# Designing a minibinder against a lipocalin-like protein

The target is a lipocalin-like domain-containing protein from Cytophagia.

Target sequence: MVKWQLIEMAGNMSDVPPQKGEDMSWQEYYTLQPDSTFTKVRKTDKKMVASGRYAFVKIEDEQYVEFTYDSPNEIIGSCYAEAKETLRLVNGKMFGTWQACDGPGLTYERVTVNCEE

Starting binder sequence: QVELSPERRRQLAKVYRKFKKIEKLSVEELAPNTAVVVKLIRIFAERLKEGKGAGESEGAEEDRRKLFRLFRYKRKIRELIAERRKQ

The predicted pose of the binder on its target:
């Protein structure tokens, strides 16, 4: 099991520093299972959960993970698909591609899975 | 599934040529490239949504590759603008 924790939110303005930690507009993580299933959790004033399957893909010499959700939902951030997200993998980090169409710039970090919280 | 118009093909080729020299463009030159890239992103994103995403065809897979190449171009432009503001 691998967990990817949202650690940074960036806007479109270069002069504004990114939000981190408790300053972020929401908290979020993915949990990836060895059987190629995943769960995404977004926490605002309430907890939202979605799930589906994932696959690692290489596109134009870059490494990505593609999440395919069981159904469309409110926590999907994508430019081109109602129930898919594709995120870029670089050196233990995962970057959303929603920013390409003016969504927030989301950065996730691979974390050790603990039984805390 | 529908072929791109000759105009769109020319726009894509122009973006590709400029990408090869993108590090030498000024911030003022980068802004028009951003607008064209965003417009092309929107076009390919709509093509993929209407192409039923579930059953991948060769045409749909090719459109996906072009879309992700455009994502990379936009990311590179943003990085260059940020870097040049530091200098």
């Amino acid at each position: 099991m691998v967990k990817w924790q949202l650690i940074e939110m960036a806007g479109n303005m270069s002069d504004v520093p990114p939000q981190k930690g408790e300053d972020m507009s929401w908290q979020e993580y993915y949990t990836l299972q060895p059987d190629s299933t995943f769960t995404k959790v977004r926490k605002t004033d309430k907890k939202m959960v979605a799930s589906g399957r994932y696959a690692f893909v290489k596109i134009e010499d870059e490494q990505y993970v593609e999440f395919t959700y069981d159904s469309p939902n409110e926590i999907i951030g994508s430019c081109y698909a109602e129930a898919k997200e594709t995120l870029r993998l670089v050196n233990g980090k995962m970057f959303g591609t929603w920013q390409a169409c003016d969504g927030p710039g989301l950065t996730y970090e691979r974390v050790t899975v603990n039984c805390e919280e | 599934q529908v072929e791109l118009s000759p105009e769109r093909r020319r726009q894509l080729a122009k973006v590709y040529r400029k990408f090869k020299k993108i590090e030498k463009l000024s911030v003022e030159e980068l802004a028009p490239n951003t607008a064209v890239v965003v417009k092309l992103i929107r076009i390919f994103a709509e093509r993929l949504k209407e192409g039923k995403g579930a059953g991948e065809s060769e045409g749909a897979e090719e459109d996906r590759r072009k879309l992700f190449r455009l994502f990379r171009y936009k990311r590179k432009i943003r990085e260059l603008i940020a870097e040049r503001r530091k200098q």

Every structure and binding effect described here comes from computation, not from measurement.

## Round 1: R75→K

Each mutation is made in the best binder so far, called the reference, which at first is the starting design. Its R75, in helix 3, forms a salt bridge with the target's E62 and lies against the target's R88 despite their like charges.

Against the target, R75→K makes for a far worse predicted binder, with no reliable placement. Lysine keeps the charge, so arginine's reach or flat guanidinium group probably matters too.

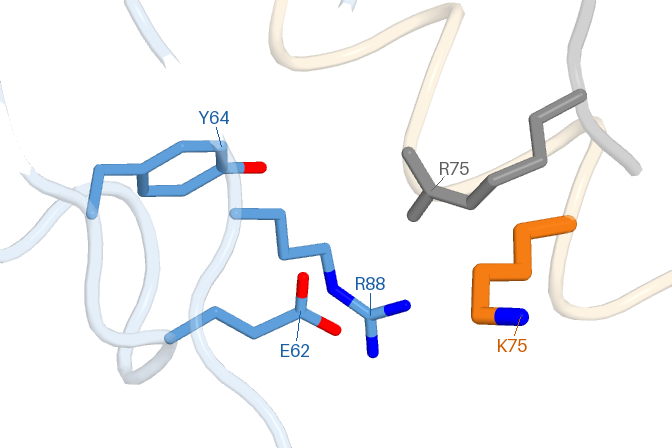
Binder mutation R75→K near E62, Y64 and R88, with the old side chain gray, the new one orange and target residues blue. Only one of the repeated predictions is pictured each time, with dashes for its possible hydrogen bonds; the text follows the consensus of the predictions, so the two can differ.

## Round 2: L67→K + F68→L

In helix 3, L67 rests against the target's Y80, while F68 contacts its I59, Y64, Y80 and T86.

Carrying L67→K + F68→L, the binder is predicted to bind worse than the reference, and its position becomes uncertain. Adding charge and removing a ring could each disturb this largely nonpolar patch, but their effects cannot be separated.

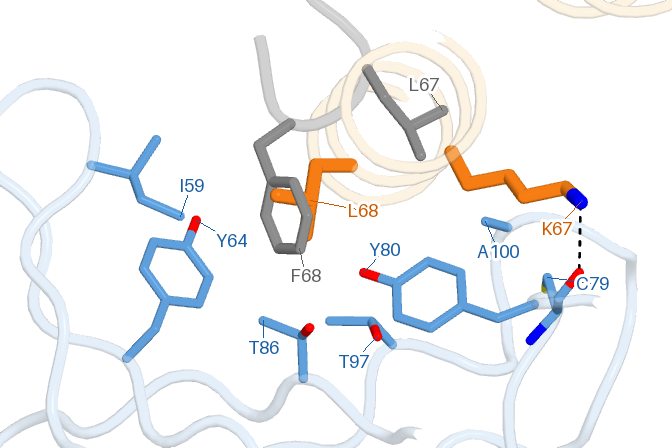
L67→K + F68→L with target residues including I59, Y64, Y80 and T86.

## Round 3: K66→I + R72→K

K66, in helix 3, has no lasting target contact. R72 makes a salt bridge with the target's E60 and a hydrogen bond to its backbone.

In this binder, K66→I + R72→K boosts predicted binding, and the variant becomes the reference. K72 keeps the backbone bond and trades the salt bridge for contact with the target's E62, while I66 stays uninvolved. Lysine may sit better between these glutamates, though neither mutation is tested alone.

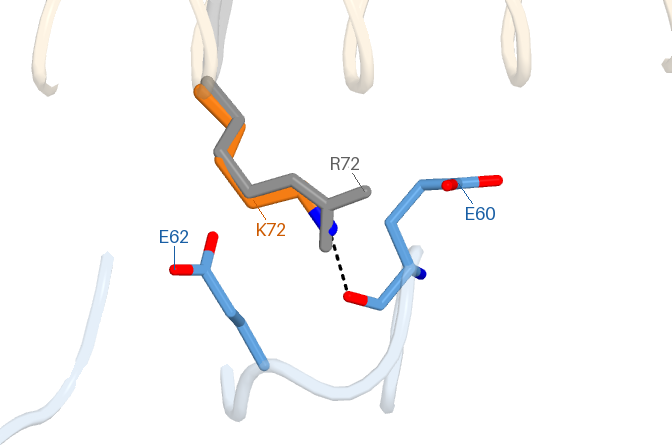
R72→K beside the target's E60 and E62.

## Round 4: R75→I

R75 still pairs with the target's E62 and leans on its R88.

The modelled outcome of R75→I is a greatly destabilized complex. I75 meets the target's Q99 and A100 instead, and the binder shifts. Its K72 now bridges to E62, but its L48, K49 and F68 leave the target's Y80. A short, neutral side chain apparently cannot hold arginine's place.

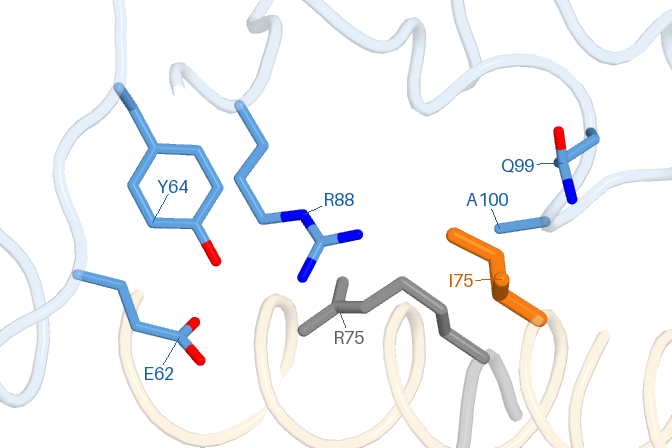
R75→I with the target's E62, Y64, R88, Q99 and A100.

## Round 5: R75→A

This mutation trims the side chain that reaches the target's E62 and R88 to a methyl group.

R75→A is expected to render the binder far less sticky, and no convincing arrangement emerges. Any relief from repulsion with R88 seems outweighed by the lost salt bridge and packing.

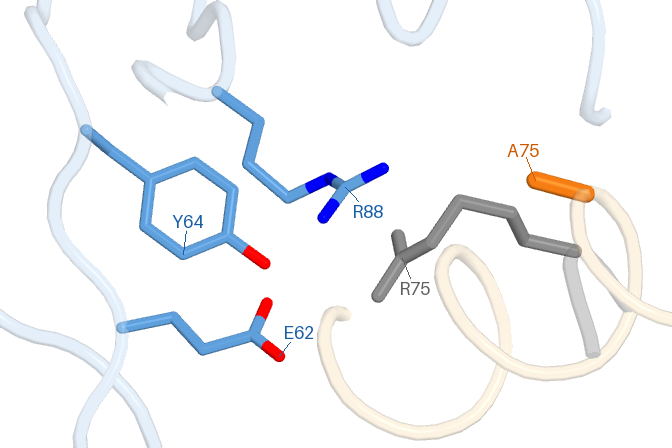
R75→A near the target's E62, Y64 and R88.

## Round 6: R64→K

R64, in helix 3, pairs with the target's E66 in the starting design, but in the current reference it only grazes the target's Y80.

R64→K makes for a better predicted binder and is carried forward. K64 restores the salt bridge with E66, plausibly because its shorter side chain puts the charge at a suitable distance.

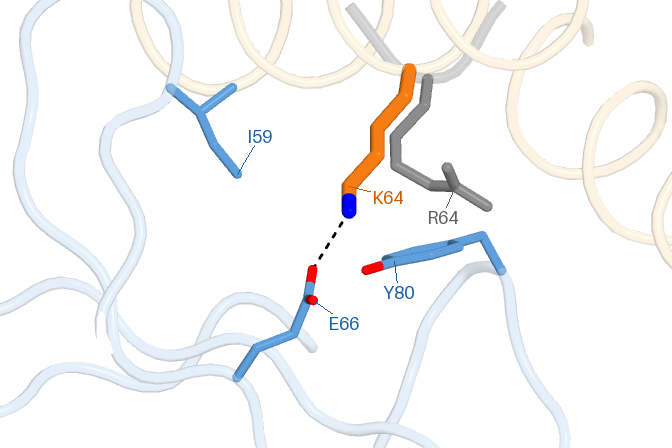
R64→K with the target's I59, E66 and Y80.

## Round 7: F71→S

F71, in helix 3, nestles against the target's C79, T97 and A100.

Carrying F71→S, the binder is computed to bind worse than the reference. S71 makes no persistent contact, and the binder moves, drawing its A45, K49 and L67 off the target's Y80. The large ring probably helps seat the whole interface.

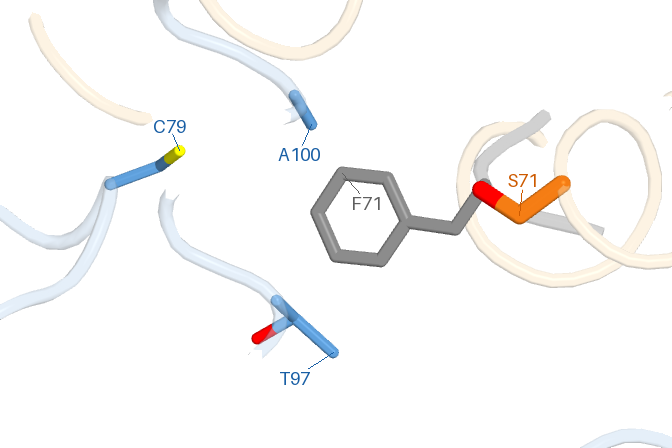
F71→S opposite the target's C79, T97 and A100.

## Round 8: R85→F

R85, near the end of helix 3, has no regular partner on the target in this reference.

R85→F does not appreciably alter predicted binding and is not kept. F85 finds no partner either, although the binder's K74 loses its packing with the target's A100. The position seems too peripheral for its chemistry to matter much.

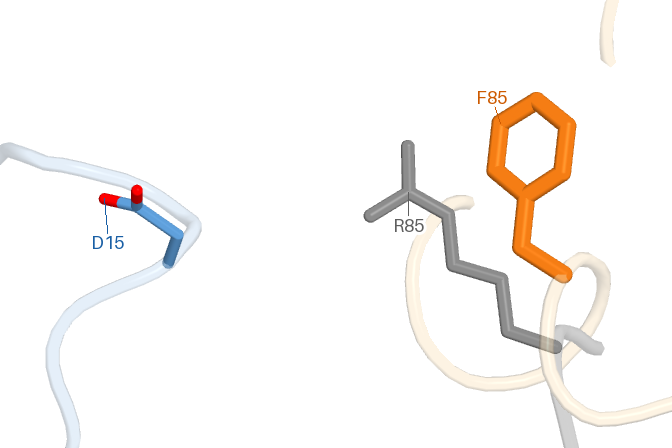
R85→F near the target's D15.

## Round 9: F68→H

The ring of F68 lies among the target's I59, Y64, Y80 and T86.

In the model, F68→H stabilizes the complex, giving a new reference. H68 keeps I59, Y64 and T86 but releases Y80. The binder's I41, K49 and R65 gain contact with the target's C79, A81 and E60, respectively, while its R42 loses a salt bridge to D102 and K49 leaves Y80. A smaller, more polar ring may let the helices settle more favorably.

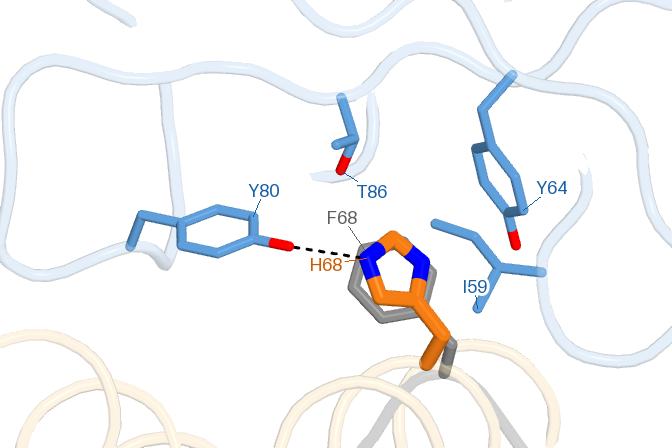
F68→H among the target's I59, Y64, Y80 and T86.

## Round 10: R75→W

Here a bulky aromatic group replaces the arginine that contacts the target's E62 and R88.

R75→W renders the binder far less sticky in the prediction, leaving its placement unresolved. Tryptophan offers a flat surface without charge, and lysine offers charge without the flat surface. The site appears to need both.

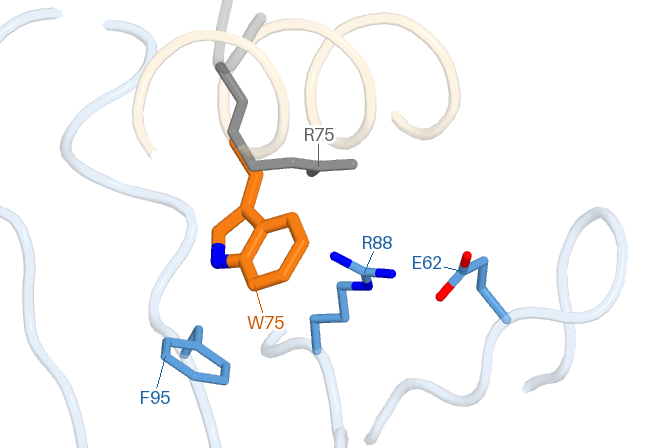
R75→W with the target's E62, R88 and F95.

## Round 11: L48→A

L48, in helix 2, presses against the target's Y80.

L48→A makes for a worse predicted binder. A48 only brushes the target's Y80 and E82, and the binder's A45 also loses Y80. Leucine's nonpolar bulk likely helps hold helix 2 against the tyrosine ring.

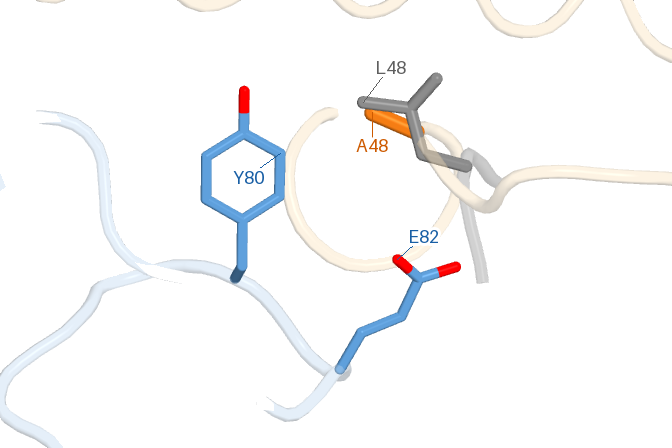
L48→A beside the target's Y80 and E82.

## Round 12: V38→I

V38, in helix 2, sits against the target's C101.

Carrying V38→I, the binder is predicted to bind far worse than the reference. I38 merely skims the target's A100. The binder's R42 gains a salt bridge to the target's D102, but K74 loses its own, and A45 and R78 part from the target's Y80 and N12. The fit may be too close for one extra carbon.

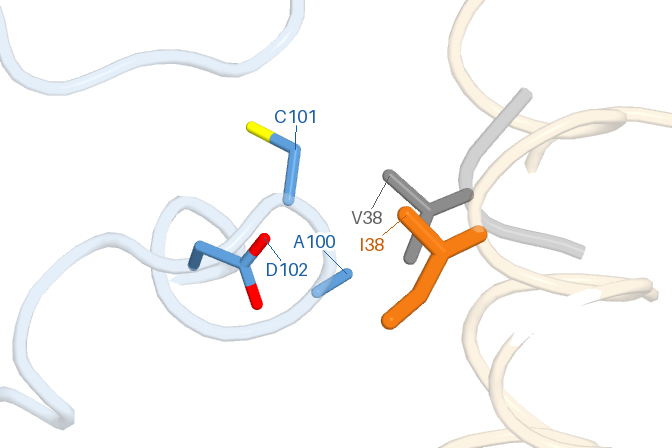
V38→I with the target's A100, C101 and D102.

## Round 13: H68→Y

H68 touches the target's I59, Y64 and T86.

In this binder, H68→Y reduces predicted binding. Y68 keeps those contacts, regains the target's Y80 and forms hydrogen bonds to Y80 and T86. However, the binder's I41, A45 and K49 lose the target's C79, Y80 and A81, respectively. The larger ring may improve its own contacts at the expense of helix 2.

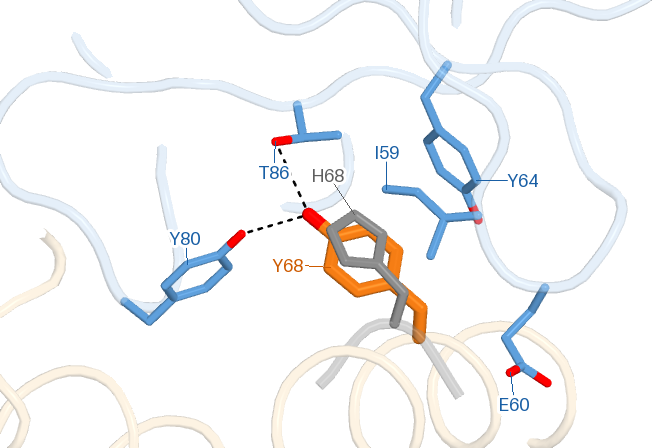
H68→Y among the target's I59, E60, Y64, Y80 and T86.

## Round 14: F71→N

A polar amide replaces the ring that covers the target's C79, T97 and A100.

The computed outcome of F71→N is a severely destabilized complex with no dependable geometry. Asparagine is probably too small and too polar for this patch.

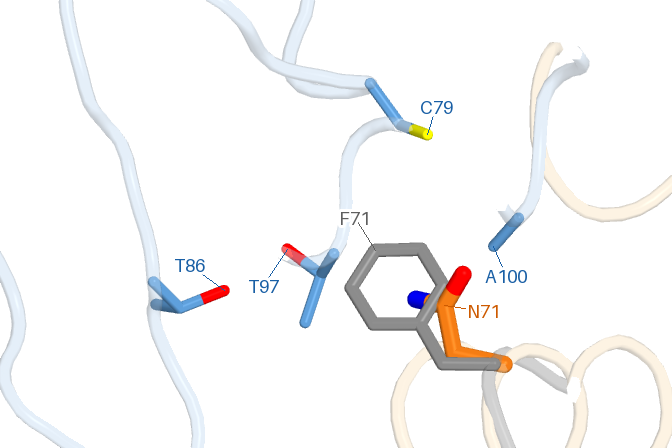
F71→N, laid onto the earlier design's pose, with the target's C79, T86, T97 and A100.

## Round 15: S57→T + H68→V

S57 lies in a binder loop without sustained target contact, while H68 meets the target's I59, Y64 and T86.

S57→T + H68→V is predicted to leave the binder far less sticky, with no trustworthy docked position. Losing the ring is the likelier cause, as round 2 also hints, but both rounds include a second mutation.

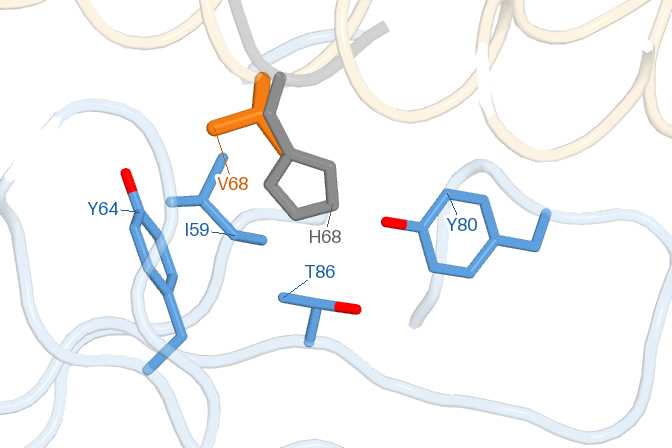
H68→V near the target's I59, Y64, Y80 and T86.

## Round 16: I81→P + A82→V

Late in helix 3, I81 and A82 each make only glancing contact with the target's S14.

I81→P + A82→V makes for an essentially unchanged predicted binder and is not kept. P81 loses touch with S14, V82 still grazes it, and the binder's R69 and K72 lose some contact with the target's E60 and E62. Proline usually disrupts helices but may be tolerated this near the end.

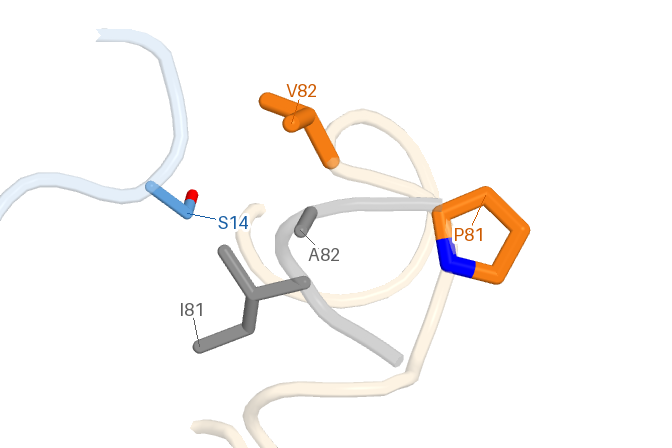
I81→P + A82→V beside the target's S14.

## Round 17: F71→V

This mutation puts a small nonpolar side chain in place of the ring facing the target's C79, T97 and A100.

Carrying F71→V, the binder is expected to bind far worse than the reference. V71 scarcely reaches A100, and the binder shifts, its A45 moving from the target's Y80 to C79 and C101. Nonpolar character alone seems insufficient without phenylalanine's size and shape.

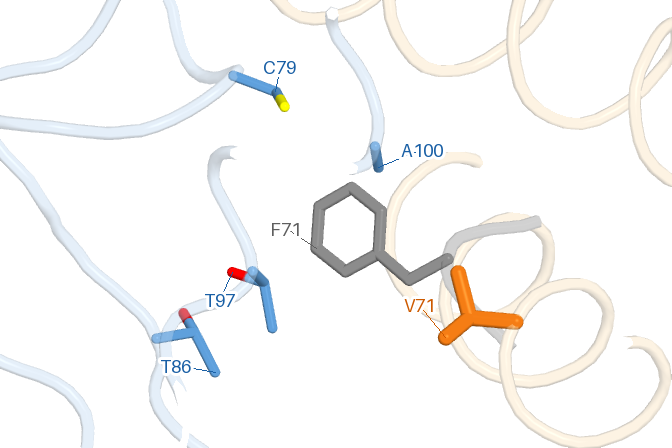
F71→V with the target's C79, T86, T97 and A100.

## What the predictions favor

The best design is the reference from round 9, carrying R64→K + K66→I + F68→H + R72→K. It is predicted to bind far better than the start, with a confidently modelled interface.

Final binder sequence: QVELSPERRRQLAKVYRKFKKIEKLSVEELAPNTAVVVKLIRIFAERLKEGKGAGESEGAEEDKRILHRLFKYKRKIRELIAERRKQ

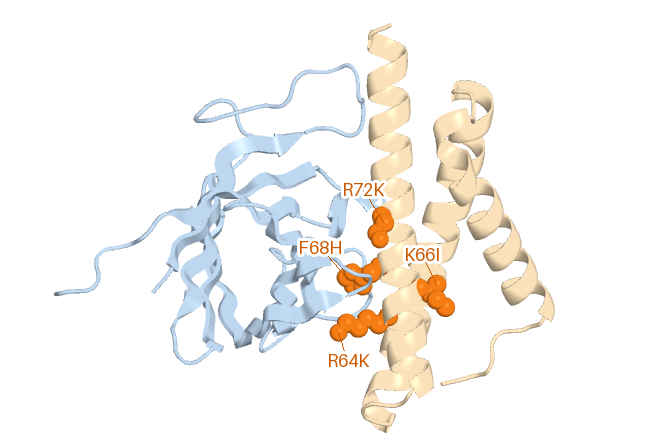
The final complex, with the target pale blue, the binder pale orange and side chains that differ from the start shown as orange spheres.

On helix 3, the predictions favor arginine at 75, against the target's E62 and R88, and phenylalanine at 71, against its C79, T97 and A100. At 68, the compact histidine ring does better than phenylalanine or tyrosine. Lysine at 64 suits the target's E66, and lysine at 72 is favored only in combination with I66. The binder's R69 and K74 also pair with the target's E60 and D102, though neither is varied.

On helix 2, the models favor leucine at 48 against the target's Y80 and valine at 38 against its C101. Binder positions 81, 82 and 85 appear tolerant but offer no gain.

The predictions argue against replacing R75, even with lysine, shrinking F71 or L48, or enlarging V38 or H68. A new hydrogen bond or salt bridge is no guarantee of better predicted binding when contacts elsewhere are lost.